A nanobody against a Pedobacter DUF3892 protein

Our starting design is a nanobody of 112 residues, modelled against a face of helix, strands and loops on a DUF3892 domain-containing protein from Pedobacter. Every structure and outcome here is computed, and none has been checked by experiment.

The target sequence is: MAFEVQIMCVNKTTKPDPHKRISSIGGEHKGKKWHISVETAIRGIEAGHWEFYTLVNDQKRYVEIAVSTQGNKYLATSDSADTLDLIGLENCTVHD

The starting nanobody is: EVQLVESGGGLVQAGGSLRLSCVASGITSRDFNMAWYRQPPGNERDWVATIIDILTGYADSVKGRFTVSRDNAKNTLYLQMNSLEPEDTATYYCWDLDRNIWGQGTLVTVSS

Numbering runs sequentially along each chain and follows no antibody scheme. The binder's CDR2 lies against the target's strands, with I52 on target I36 and W50, D53 hydrogen-bonded to the backbone of target H35, and L55 on target V5, H29 and W34. CDR3 meets the helix, where binder W95, L97, D98 and N100 gather around target R43, and D98 hydrogen-bonds to target T40. Binder N33, in CDR1, also rests on T40. Target H49, in a loop, is held by the binder's Y37, W47, T50 and W95. We compare each candidate with the working design, meaning the best so far.

With R30L in CDR1 and L97M in CDR3, the binder likely ranks below the working design. Before the edits, binder R30 only grazes target H35, while L97 hydrogen-bonds through its backbone to target R43. Afterwards the model cannot place the binder reliably, so we have no new contacts to read and cannot say which edit is responsible. We keep neither.

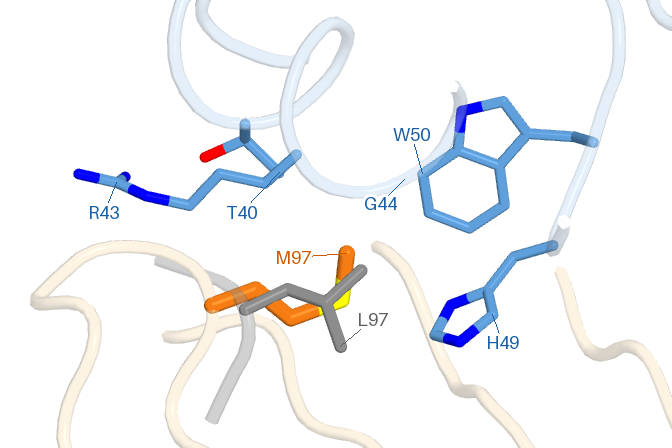
A close-up of L97M near target T40, R43, H49 and W50, with the old side chain in gray, the new one in orange and the target's residues in blue. Only one of the repeated predictions is pictured each time, with dashes for its possible hydrogen bonds; the text counts only contacts that most of the models share.

If you make T50M in CDR2, predicted binding to the target stays about where it is. The threonine hydrogen-bonds to target H49 and packs against both H49 and W50. Methionine keeps the packing but gives up the hydrogen bond, and binder W95 slips off H49. Perhaps the larger nonpolar side chain makes up for those losses. The threonine stays.

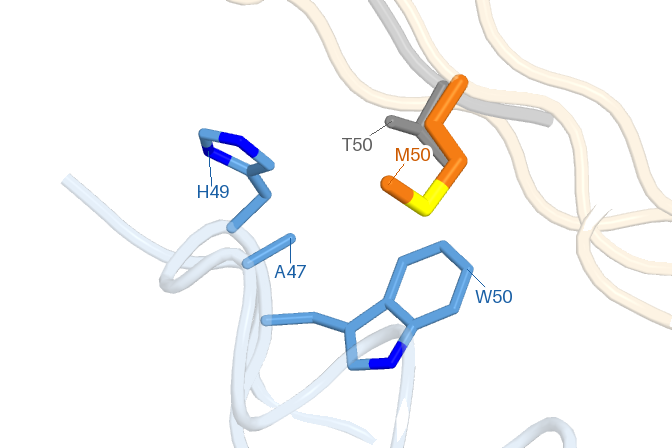
T50M beside target A47, H49 and W50.

Let's talk about I54D, also in CDR2. It is predicted to help binding. The isoleucine merely brushes the target's H29, K32, K33 and W34, whereas the aspartate settles against K32, although binder N33 loosens from target T40. A reasonable inference is that an acid suits this lysine-rich edge better than a hydrophobic group with little to pack against. I54D enters the working design.

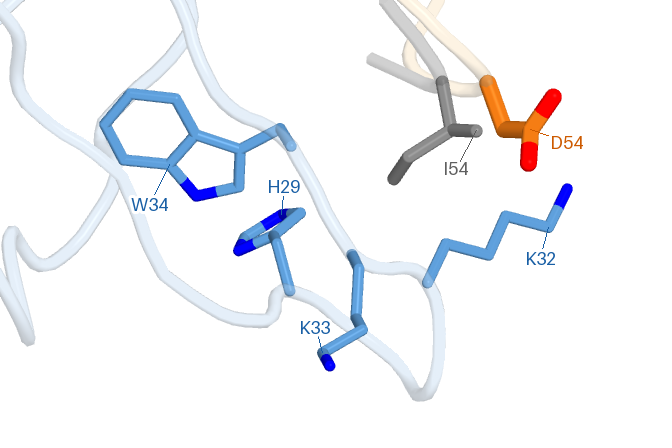
I54D among target H29, K32, K33 and W34.

The pairing of N33Q in CDR1 with G57K in CDR2 seems to hurt predicted binding. Both residues start with only glancing contact. The glutamine now packs on target I36 and T40, the lysine lies on target F3 and hydrogen-bonds to the backbone of M1, and binder W47 gains a hydrogen bond to target H49. Meanwhile, binder L55 leaves target V5 and binder W95 leaves H49. The new contacts may come at the expense of established ones, but we cannot divide the cost between the edits. Both are dropped.

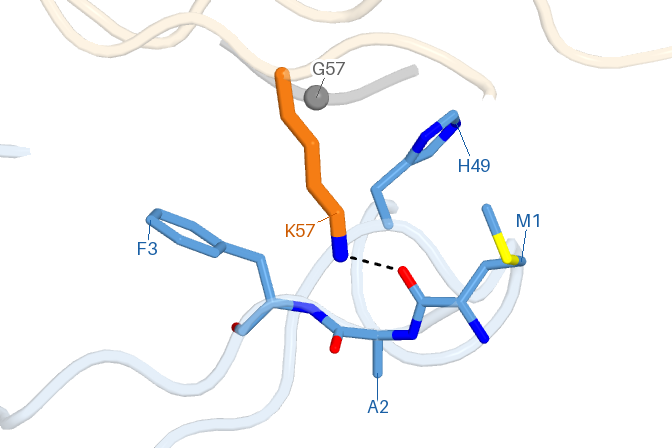
G57K with target M1, A2, F3 and H49.

In the N33K variant, predicted recognition of the target is poorer than in the working design. Where the asparagine hardly reaches target I36 and T40, the lysine packs on I36 and hydrogen-bonds to the backbone of H35. However, binder I52 loses its packing on I36, and binder T50 its packing on target H49. The long, charged side chain may be unsettling its CDR2 neighbours, and we set it aside.

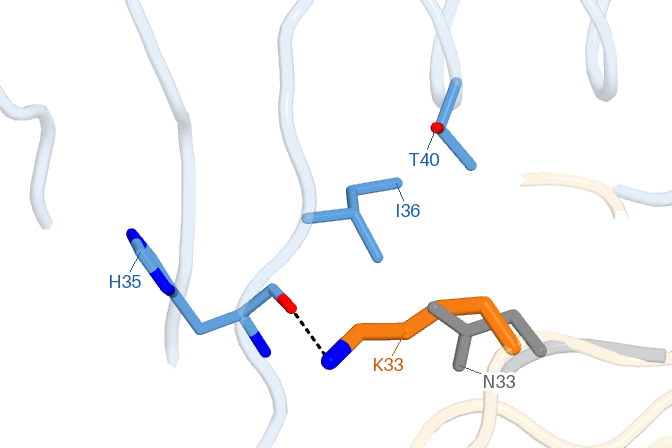
N33K next to target H35, I36 and T40.

In the variant with N33D and D98E, the modelled bond with the target is far weaker than in the working design. Binder N33 has little contact to lose, but D98 hydrogen-bonds to target T40 and, through its backbone, to R43. With both edits, no dependable pose emerges. Lengthening one acid and introducing another could disturb the fit against the helix, though this candidate cannot separate those effects. Neither edit is kept.

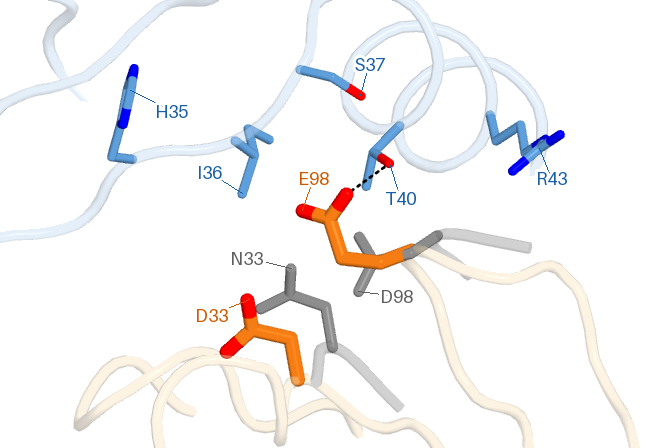
D98E and N33D near target H35, I36, T40 and R43.

With G57L in CDR2 and N100T in CDR3, the binder likely ranks far below the working design. The glycine sits at the fringe of target F3, and the asparagine packs on target R43. Once they are replaced, the binder's position is too uncertain for contacts to explain the drop. The working design stands.

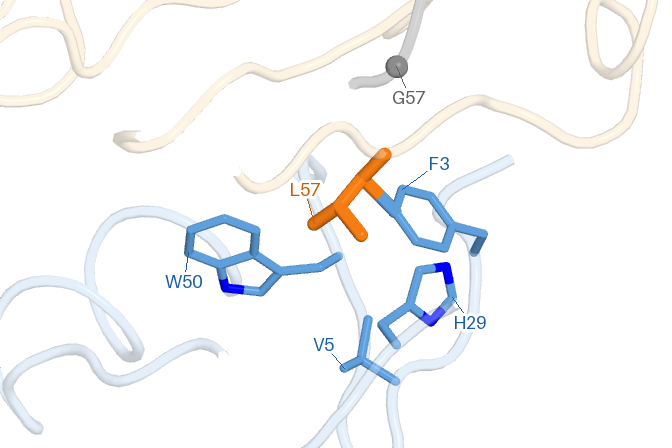
G57L near target F3, V5, H29 and W50.

If you make D53N and T56V in CDR2, predicted binding holds roughly steady. The asparagine does what the aspartate does, packing on target W34 and hydrogen-bonding to the backbone of H35. The valine, like the threonine, only skims target F3, and binder L55 picks up target K32. This suggests that the charge at position 53 is dispensable, but we carry neither edit forward.

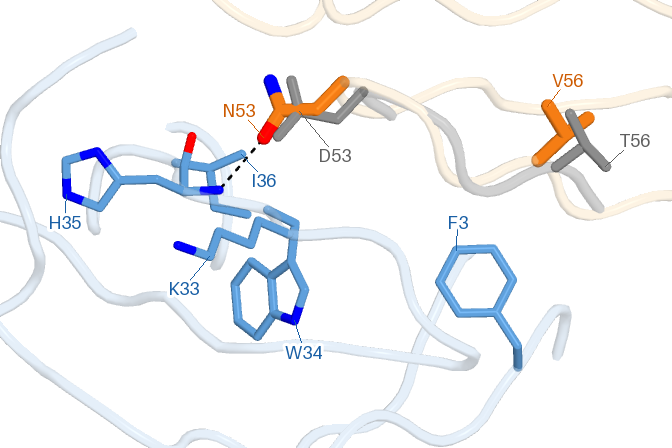
D53N and T56V with target F3, K33, W34, H35 and I36.

Let's talk about I52F together with D53S, again in CDR2. The pair is predicted to help binding. The isoleucine packs on target I36 and W50, and the phenylalanine keeps those while extending to F3, V5 and W34. Binder T50 also reaches F3. The serine gives up the aspartate's packing on W34 and hydrogen bond to H35, binder L55 withdraws from V5 and W34, and binder D98 loses its backbone bond to target R43. An aromatic ring covering this hydrophobic patch plausibly outweighs those losses, although the gain belongs to the two edits jointly. Both join the working design.

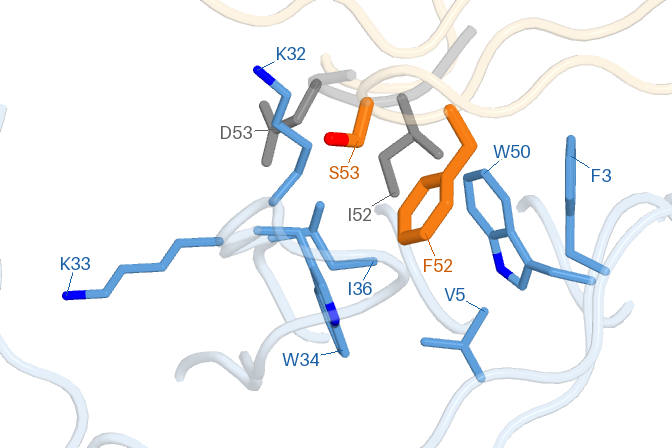
I52F and D53S among target F3, V5, K32, W34, I36 and W50.

The D98I edit in CDR3 seems to hurt predicted binding badly. The aspartate hydrogen-bonds to target T40, which an isoleucine side chain cannot do, and the replacement makes only faint contact with T40 and R43. Binder T50 also comes off target F3. This polar, positively charged part of the helix probably prefers a short acid, so D98 remains.

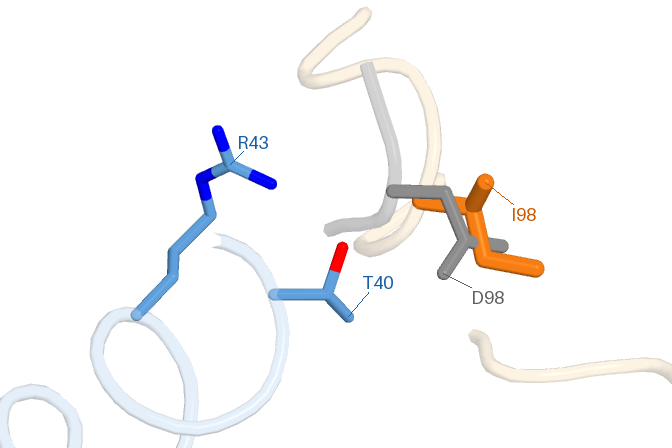
D98I facing target T40 and R43.

In the N100L variant, predicted recognition is poorer than in the working design. Leucine packs on target R43 just as asparagine does, but binder W95 loses that arginine. CDR2 shifts too: binder T50 leaves target F3 and binder F52 leaves target V5, while S53 bonds to the target's H35 backbone and L55 regains V5 and W34. These mixed changes give no clear explanation, though a polar neighbour may suit the arginine better. We keep N100.

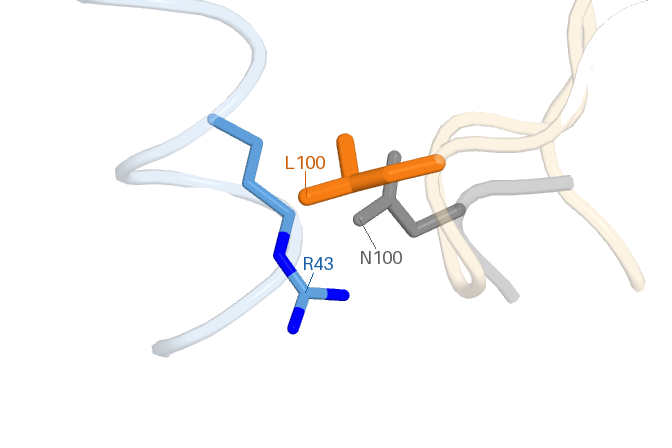
N100L alongside target R43.

In the F52N variant, the modelled bond with the target is weaker than in the working design. The small polar side chain still reaches target F3 and W50, but it loses the ring's packing on V5, W34 and I36, and binder T50 loses F3. That supports the idea that this patch rewards a broad hydrophobic surface. The phenylalanine stays.

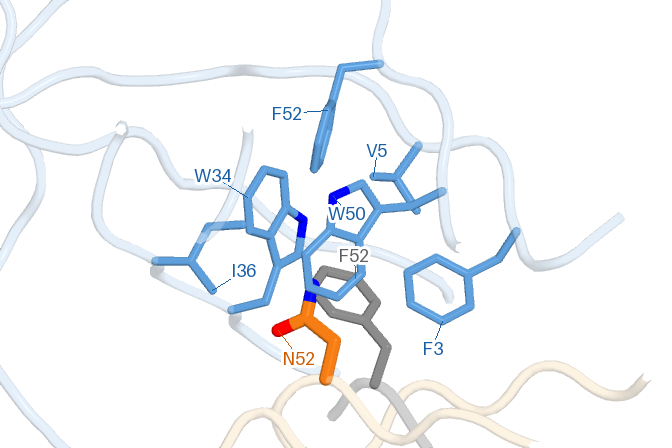
The binder's F52N with the target's F3, V5, W34, I36, W50 and F52.

With A35L in CDR1, the binder likely ranks far below the working design. The alanine is scarcely in contact with target H49. Leucine packs against it, but binder T50 loses both its hydrogen bond and its packing there, and binder F52 leaves target V5. New contacts from binder S53, L55 and L97, to target H35, W34 and R43 respectively, do not compensate. The space around H49 is probably too tight for the added bulk, and we retain the alanine.

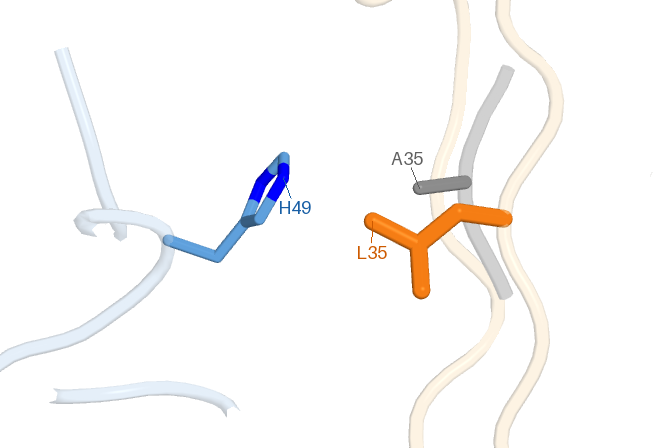
A35L beside target H49.

If you make G57L on its own, predicted binding is about unchanged. The leucine packs on target F3, which the glycine only grazes. Binder S53 gains a bond to the target's H35 backbone and binder L55 gains K32 and W34, while binder T50, F52 and D54 lose target F3, V5 and K32 respectively. It looks like an even trade, and the glycine stays. This casts suspicion on N100T in the earlier pair, though the working design has changed since then.

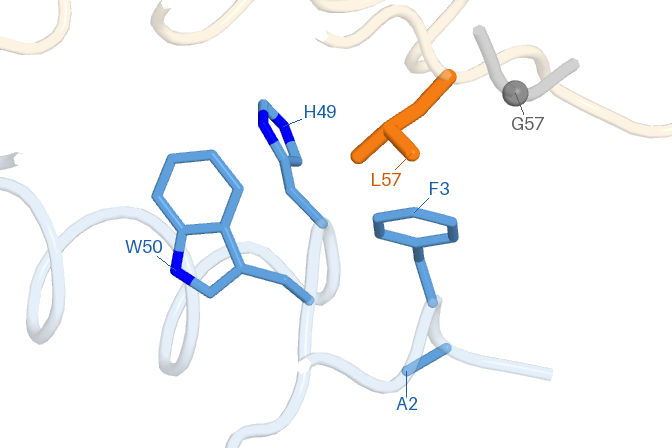
G57L with target A2, F3, H49 and W50.

Let's talk about N33H in CDR1. It is predicted to help binding. The asparagine lies just at the edge of target I36, T40 and W50, and the histidine packs on all of them. Binder T50 gains packing on target W50, and binder D54 exchanges its contact with target K32 for a hydrogen bond to H29. A compact, flat ring seems to fill this gap between helix and strands in a way the flexible lysine does not. N33H enters the working design.

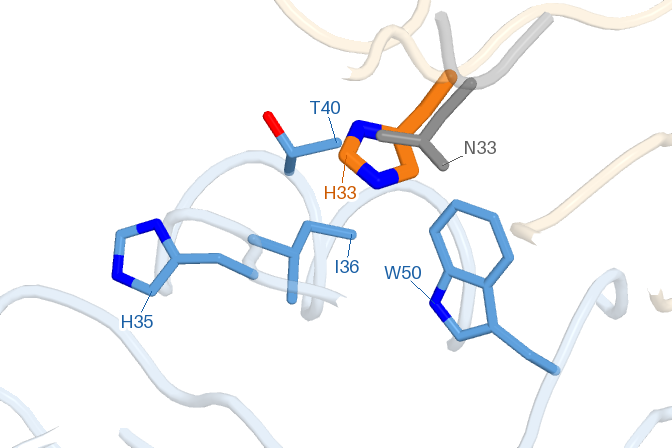
N33H among target H35, I36, T40 and W50.

The D98E edit, this time alone, seems to hurt predicted binding. Glutamate keeps the charge but loses the hydrogen bond to target T40, and only brushes I36, T40 and R43. Binder H33 also comes off T40, and binder T50 off target W50. We can infer that charge is not enough here and that the side chain's length matters. The aspartate stays.

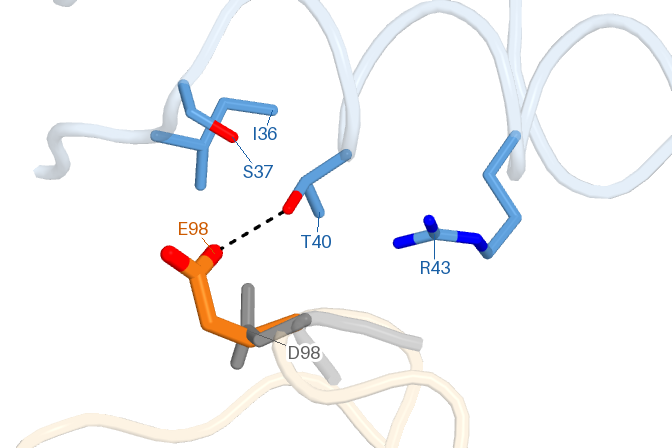
D98E near target I36, S37, T40 and R43.

The best design overall carries N33H, I52F, D53S and I54D. It has a confidently modelled interface and is predicted to bind far better than the starting design.

Its sequence is: EVQLVESGGGLVQAGGSLRLSCVASGITSRDFHMAWYRQPPGNERDWVATIFSDLTGYADSVKGRFTVSRDNAKNTLYLQMNSLEPEDTATYYCWDLDRNIWGQGTLVTVSS

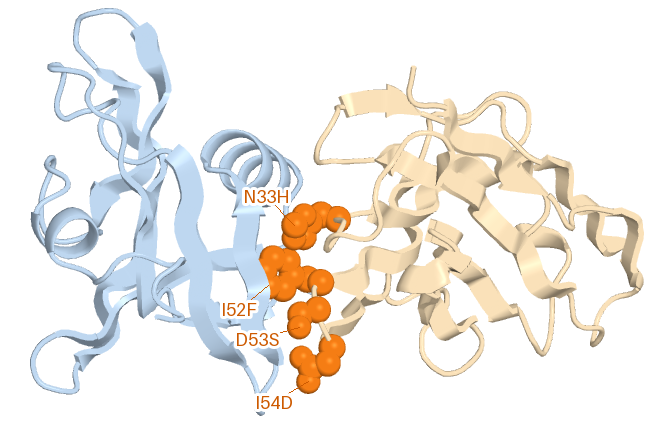
The whole final complex, with the target in pale blue, the binder in pale orange and the side chains that differ from the start as orange spheres.

So what does this target want from a binder? The predictions favor a large aromatic residue at binder position 52, spread over the target's F3, V5, W34, I36, W50 and F52, here accompanied by serine at 53. They favor histidine at 33, bridging target I36, T40 and W50, and aspartate at 54, near target H29 and K32. On the helix, they favor aspartate at 98 for its hydrogen bond to target T40, with binder W95, L97 and N100 around target R43. Binder Y37, W47 and T50 hold target H49, and binder L55 rests on target F3 and H29, though of these only T50 is varied, and it tolerates methionine.

The predictions argue against bulk at binder position 35, lysine at 33, a small polar residue at 52, a longer or nonpolar side chain at 98, and leucine at 100. Above all, they favor judging an edit by the whole interface, because a new contact often comes with the loss of a neighbour's.